Biochemist: The target is a STAS domain-containing protein from Mycobacteriaceae: MESHAMSTTSDTQAASQEPTADTVTCRTARFTTQWLRSDTAVISAHGEIDAANSQEFIEYALRHAGQINRLILDLSGVEFFGTAGFSALQTFNVRCVGERIEWALTPSSGVARILKVCDPDRTLPTYTSVDEAISAVHSQSQPLLQLVPKSR

The starting minibinder is: NTKEERVEKMFEKLEKLKEKSKKLVDKVFEEGVSREDLIKVLNKQFDFFGARTYLIEALDNGDSKEVIKEKIKDAKEKFKELKEIVKEVLN

The two are predicted to dock like this:
């Protein structure tokens, strides 16, 4: 077998040989982290989130919780997201409140279908694009220095 | 090797069943059935995808033939249940 031709191609799989700094692959899903700032991360998921990996998804998304103040959950690449995926997002929301993390999510069309069914009251911070989600988590980062305190 | 050929055939079958399940669920969404019926279908699809993922893991781990056979049986059963609930809600 020729090492530099065929082996390299096989070894360099779809990742283009440049491993992302923080990527985890489950058989049916892949999770990645992109840092926008030292305290702000975009967590992206691709593939299928189901009973076999929903716990791993949450654990991955919160692996840096002590370091971050803002988190964007980019689910635009998620092709399947069952009802356990929604339950995982509810758990994620509770964890973000407890960790004081401002967060927002961007669904794929498949995830949006599930959210319509499972979250009819729109309790999760959902935005149609990653850019909107990023803006949303930053709008809470600095209170205006106006007369927010009472009667001063 | 025969074992490797059987595993590859299994992955191909699982991919076909995945695409079939997606088409069935798409049809249910297109028909505008009740929220209750949508949830029933989605729960069965979820069960099937879970069973499929566990079988993929067993194949990747090189689990025993007995474990793999059990996972195959479970995945087939969950897909059958998905087909049945789809037929029921679309009647």
């Amino acid at each position: 077998m020729e090492s530099h031709a065929m082996s390299t191609t096989s070894d360099t799989q779809a990742a283009s040989q440049e491993p992302t700094a923080d990527t985890v692959t489950c058989r049916t899903a892949r999770f990645t982290t992109q840092w926008l700032r030292s305290d702000t991360a975009v967590i992206s998921a691709h593939g299928e989130i189901d009973a076999a990996n929903s716990q791993e998804f949450i654990e991955y998304a919160l692996r840096h919780a002590g370091q971050i103040n803002r988190l964007i959950l980019d689910l635009s690449g998620v092709e399947f997201f069952g009802t356990a995926g929604f339950s995982a997002l509810q758990t994620f929301n509770v964890r973000c409140v407890g960790e004081r993390i401002e967060w927002a999510l961007t669904p794929s069309s498949g995830v949006a279908r599930i959210l319509k069914v499972c979250d009819p009251d729109r309790t999760l911070p959902t935005y149609t694009s990653v850019d909107e989600a990023i803006s949303a988590v930053h709008s809470q980062s600095q209170p205006l220095l106006q007369l927010v305190p009472k009667s001063r | 090797n025969t074992k490797e050929e059987r595993v590859e055939k299994m992955f191909e079958k699982l991919e076909k069943l995945k695409e079939k399940s997606k088409k069935l669920v798409d049809k249910v969404f297109e028909e505008g059935v009740s929220r209750e019926d949508l949830i029933k279908v989605l729960n069965k699809q979820f069960d099937f995808f879970g069973a499929r993922t566990y079988l993929i893991e067993a194949l990747d781990n090189g689990d025993s033939k007995e474990v793999i056979k059990e996972k195959i049986k479970d995945a087939k059963e969950k897909f059958k249940e998905l087909k049945e609930i789809v037929k029921e809600v679309l009647n």

Structural biologist: All the structures and binding outcomes here are computed, and none has been measured.

Biochemist: Is complex formation favoured or disfavoured by T53N in the binder's second helix?

Structural biologist: Disfavoured, by prediction. Binder T53 lies against target T28 and A52 and hydrogen-bonds to D50. With asparagine, the binder has no reliable placement, so there are no new contacts to compare. The starting design remains the current lead.

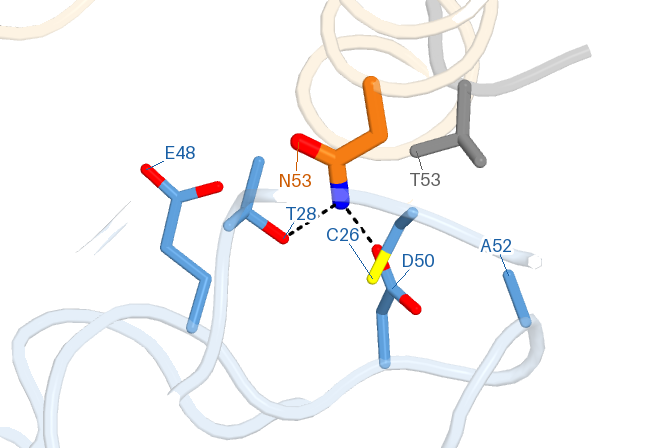
T53N near target T28, D50 and A52, with the old side chain gray, the new one orange and target residues blue. Throughout, dashed lines are the polar contacts of just the one model drawn; the text counts only contacts that most of the models share.

Biochemist: Tighter or looser binding after F46Y, in the same helix?

Structural biologist: Neither, really, in the model. Binder F46 rests on target D50, A51, F80, G82 and A84. Tyrosine keeps all but G82 and hydrogen-bonds to the A51 backbone, while binder K18 gains a salt bridge to target E79. These bring no clear gain, so the lead stands.

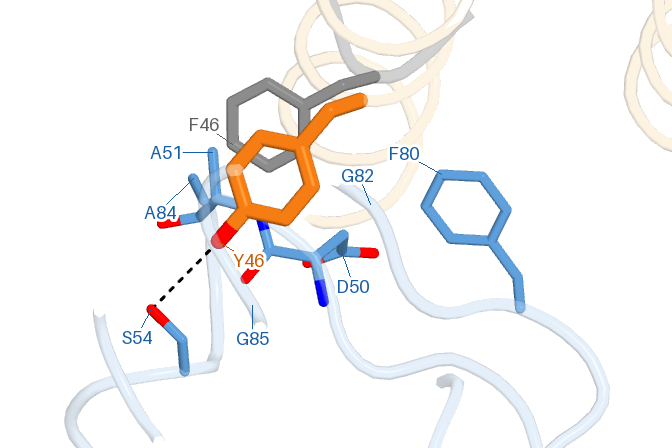
F46Y among target D50, A51, F80, G82 and A84.

Biochemist: If a T53V design were built, would it beat the current lead?

Structural biologist: Probably not; it is predicted to fall short, again without a dependable pose. Valine has threonine's shape but no hydroxyl for target D50, whereas asparagine is polar but shaped differently. I infer that the site wants both the compact branch and the hydrogen bond. T53 stays.

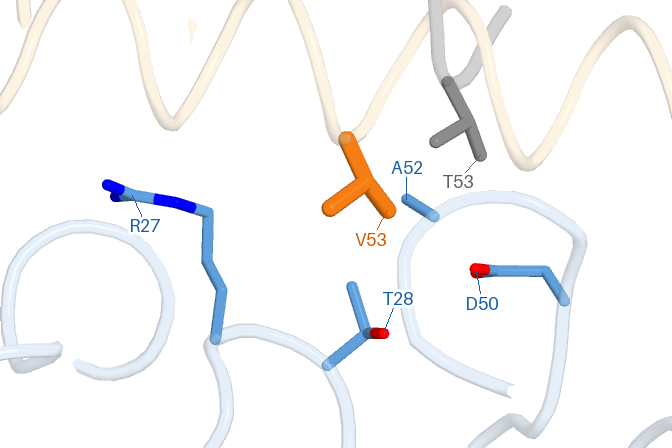
T53V beside target T28, D50 and A52.

Biochemist: Does F29L, in the first helix, favour or disfavour the complex?

Structural biologist: The prediction disfavours it, and we keep F29. Its ring lies on target R113 and V117, and with leucine the pose becomes uncertain. A smaller, nonaromatic side chain may cover that surface less well.

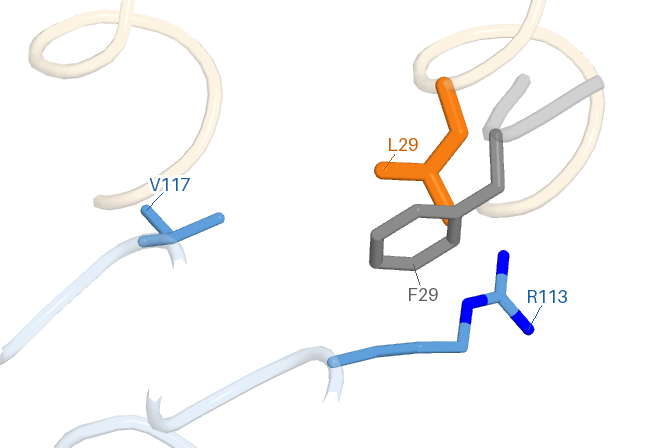
F29L with target R113 and V117.

Biochemist: Tighter or looser with K22F and F49M together?

Structural biologist: Much tighter, as computed, and this becomes the current lead. Binder position 22, in the first helix, trades a salt bridge to target E79 for packing on F80. In the second helix, M49 touches target E48, D50 and F80, as phenylalanine did. Binder R35 stops packing on target V117. Covering more of F80 may outweigh an exposed ion pair, and flexible methionine may fit better, but neither swap can be credited alone.

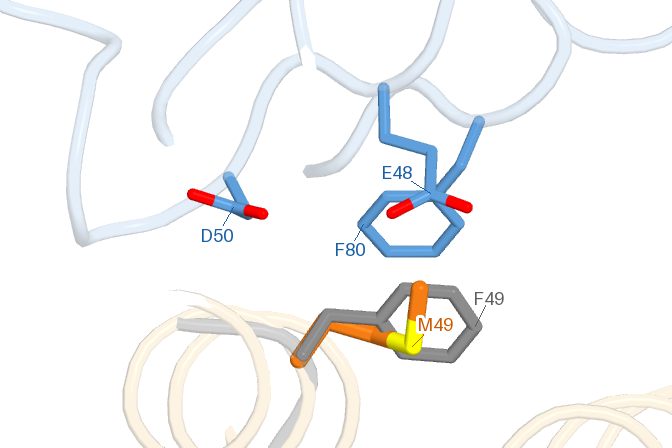
F49M near target E48, D50 and F80, with the earlier binder superimposed on the new pose.

Biochemist: Would a design with F11L outdo the current lead?

Structural biologist: Probably not; they are predicted to be even. Neither residue at this first-helix position touches the target consistently, which would explain the indifference. The lead is unchanged.

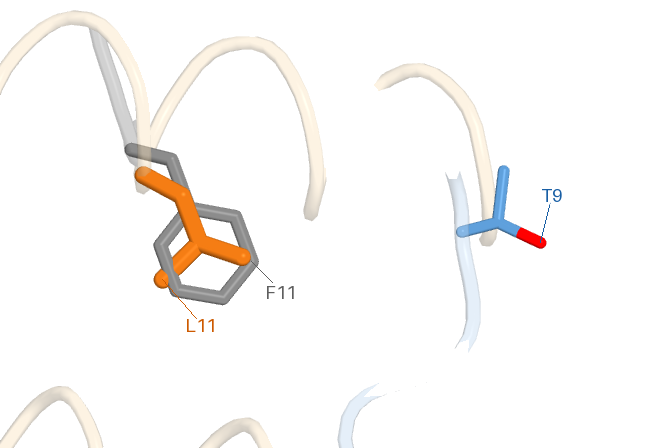
F11L shown with target T9.

Biochemist: Is the complex favoured or disfavoured by F22L with F29I?

Structural biologist: Strongly disfavoured in the model, so both rings stay. Binder L22 only grazes target F80. I29 hardly reaches target R113 and loses V117, and binder M49 comes away from target D50. The smaller side chains seem to leave both patches poorly covered, though I can't divide the loss between them.

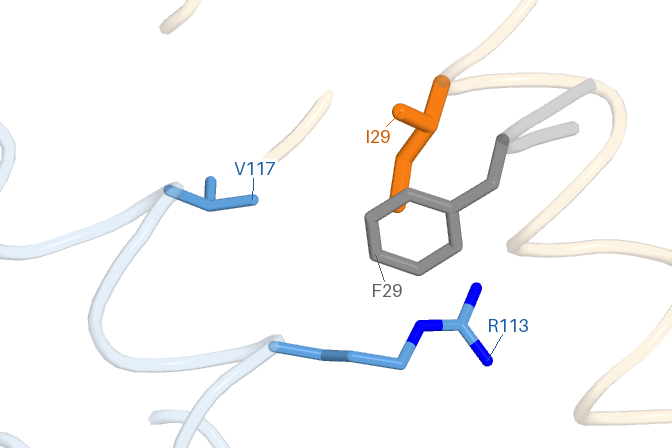
F29I with target R113 and V117.

Biochemist: Tighter or looser after F11L combined with E57R?

Structural biologist: Tighter, by prediction, and both join the lead. Binder E57, in the second helix, packs and forms a salt bridge with target R27. Arginine instead pairs with target E56, rests on A52 and hydrogen-bonds to its backbone. Binder L11 and I56 now touch target R27, and binder F46 gains contact with target F80, while binder T53 loses a hydrogen bond to target T28. Since F11L alone changes little, E57R probably matters, perhaps by reaching that acidic partner, but it may need the leucine.

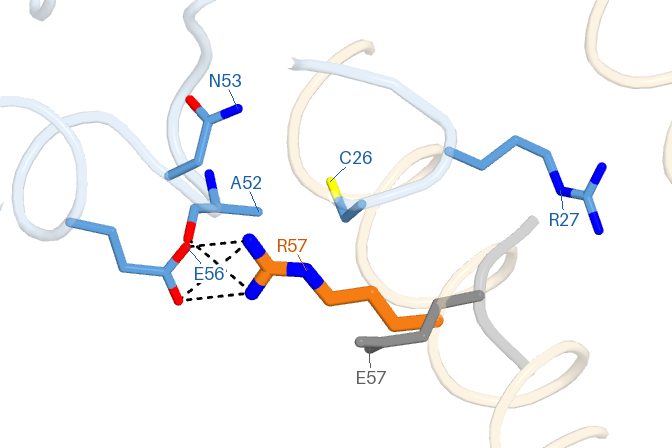
E57R among target R27, A52, N53 and E56.

Biochemist: Would F22Y bind better than the current lead?

Structural biologist: Probably not; the model has them level. Either ring sits on target F80, and the hydroxyl adds no new contact. The ring seems to be what counts, and F22 remains.

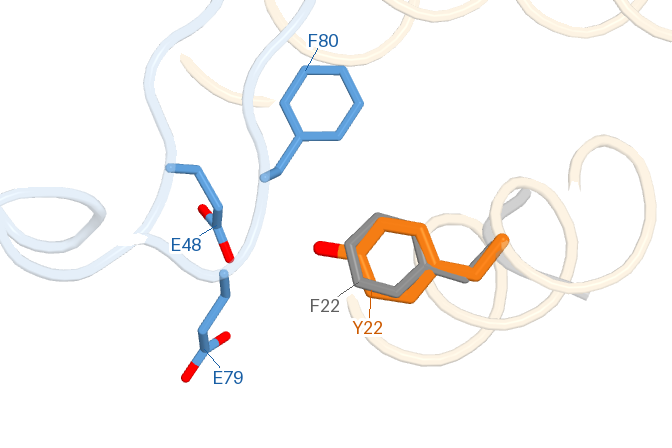
F22Y near target E48, E79 and F80.

Biochemist: Do M49Q and Y54W together favour or disfavour the complex?

Structural biologist: They are predicted to disfavour it, and neither is kept. Binder Q49 retains target D50 and F80 but loses E48. Further along the second helix, W54 touches target A52 just as tyrosine does. A polar amide may suit F80 less than methionine, or tryptophan may be too bulky; the pair can't tell us which.

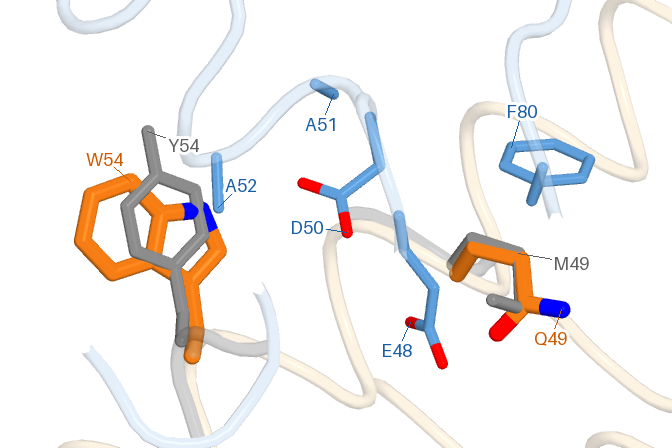
M49Q and Y54W with target E48, D50, A52 and F80.

Biochemist: Tighter or looser binding after F46D?

Structural biologist: Far tighter, as modelled, making this the current lead. Binder position 46 gives up packing on target F80 and A84 but keeps D50, A51 and G82. The aspartate hydrogen-bonds to the backbones of target A51, T83 and A84, and to the T83 side chain. Binder L42 loses its contact with target T83.

T83 and A84 begin a target helix, where backbone NH groups typically lack partners. A short carboxylate is well suited to capping them, which may explain why it helps despite the acidic target D50 nearby, and why tyrosine's single backbone bond does not.

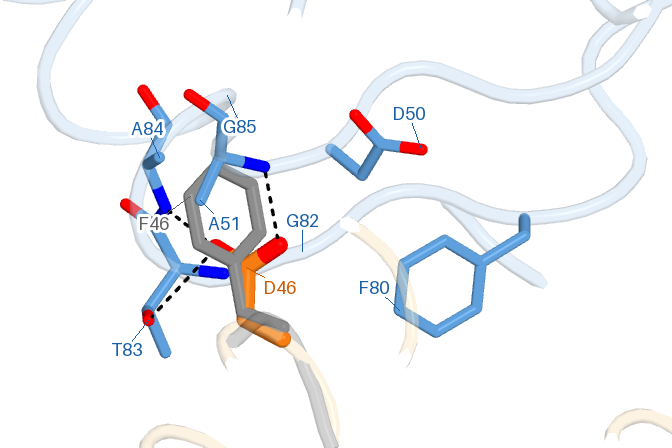
F46D among target D50, A51, G82, T83 and A84.

Biochemist: If L42M were made, would it beat the current lead?

Structural biologist: Probably not; I'd expect a tie. Binder L42, in the second helix, lies against target I114 and V117. Methionine keeps both and reaches T83 too, without evident benefit. Either seems to cover this hydrophobic patch adequately, and leucine stays.

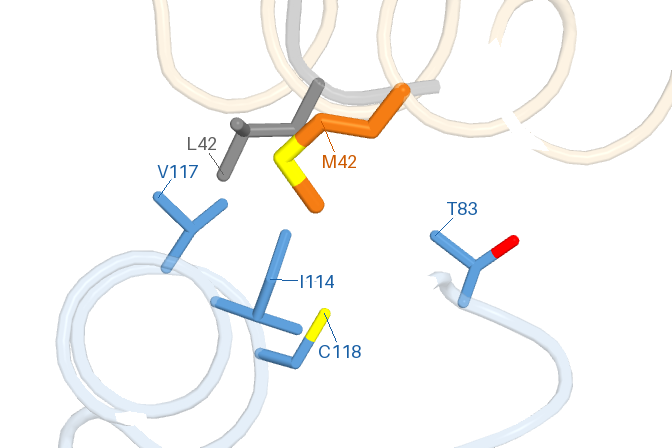
L42M beside target T83, I114 and V117.

Biochemist: Is complex formation favoured or disfavoured by F29W?

Structural biologist: Neither; predicted formation is essentially unaffected. Tryptophan covers target R113 and V117 as phenylalanine does, though binder L42 loses touch with V117. Set beside leucine and isoleucine, this suggests that position 29 wants an aromatic face, with no reward for extra size. We keep F29.

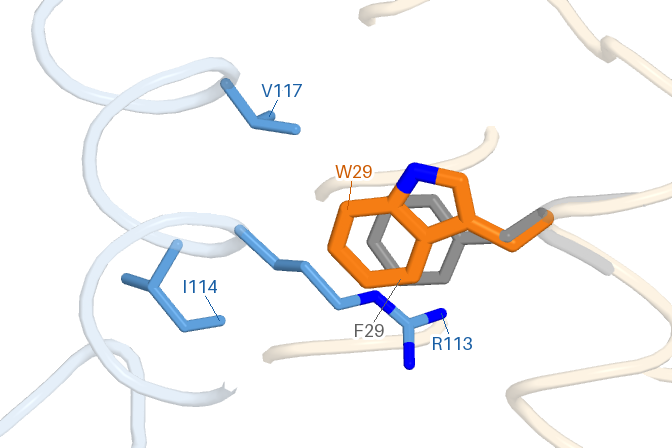
F29W against target R113, I114 and V117.

Biochemist: Tighter or looser after L42A with R52Y?

Structural biologist: Looser, by prediction, so the lead holds. Binder A42 loses target V117 and only brushes T83 and I114. In the same helix, binder Y52 gives up arginine's salt bridge to target E48 and scarcely meets T28. Binder R57 gains a hydrogen bond to the target A52 backbone, apparently too little to compensate. The lost packing, the lost charge pair or both could be responsible.

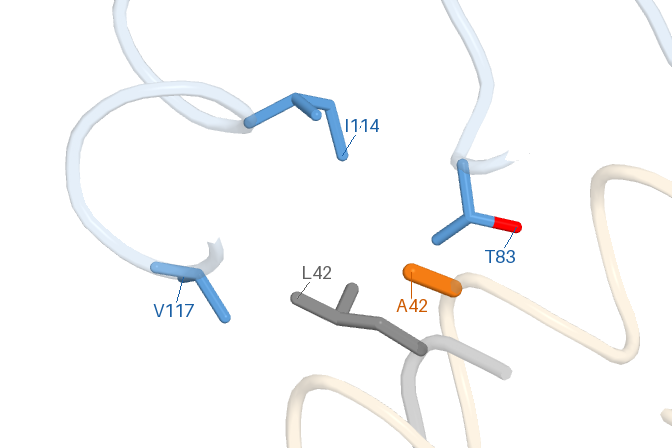
L42A near target T83, I114 and V117.

Biochemist: Would a design carrying R35Y surpass the current lead?

Structural biologist: Probably not; they are computed to be even. Binder R35, early in the second helix, hydrogen-bonds to the target V117 backbone and touches P120. Tyrosine replaces both contacts with packing on V117, and binder N43 stops packing on target T83. It looks like an even exchange, and R35 stays.

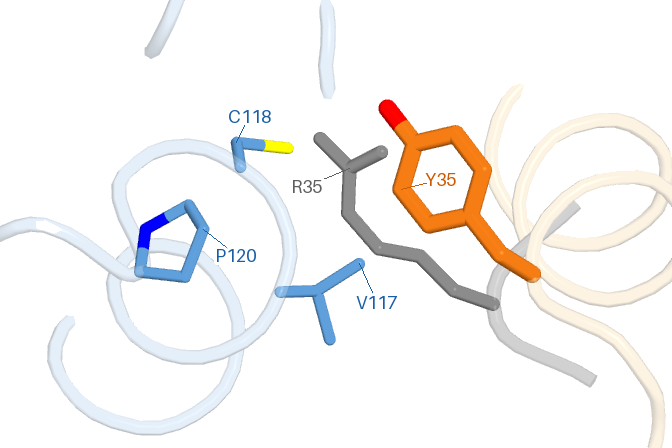
R35Y near target V117, C118 and P120.

Biochemist: Which design comes out best overall?

Structural biologist: The one carrying F11L, K22F, F46D, F49M and E57R. It has a confidently modelled interface and is predicted to bind far better than the start: NTKEERVEKMLEKLEKLKEKSFKLVDKVFEEGVSREDLIKVLNKQDDFMGARTYLIRALDNGDSKEVIKEKIKDAKEKFKELKEIVKEVLN

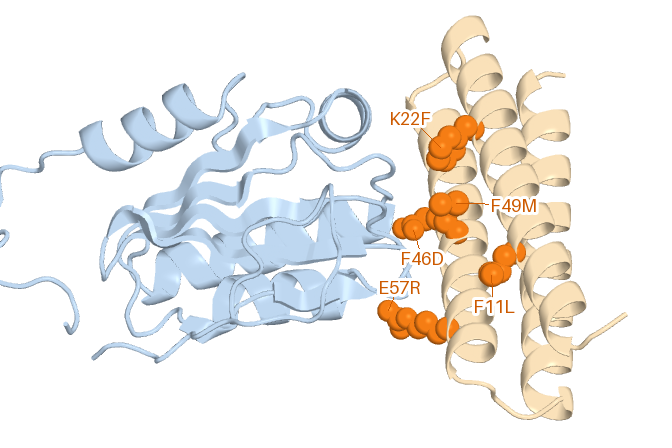
The final complex, with the target pale blue, the binder pale orange and the side chains that differ from the start as orange spheres.

Biochemist: So what does this target want from a binder?

Structural biologist: The predictions favour a polar centre with hydrophobic packing beside it. Aspartate at binder 46, bonding to target A51, T83 and A84, is the clearest single gain, and threonine at binder 53 suits target D50. Aromatic rings at binder 22 and 29 cover target F80 and the R113 and V117 surface, respectively. Leucine or methionine at binder 42 fits target I114 and V117.

The best model also has binder M49 on target F80 and binder R57 paired with target E56, though each arrives with another swap. Around them, binder K18 and R52 pair with target E48, binder D26 with target R113, and binder D60 with target R27.

The predictions argue against valine or asparagine at binder 53 and leucine at 29, and against the combinations F22L with F29I, M49Q with Y54W, and L42A with R52Y. They reward matching the target's local chemistry more than simply adding bulk or contacts.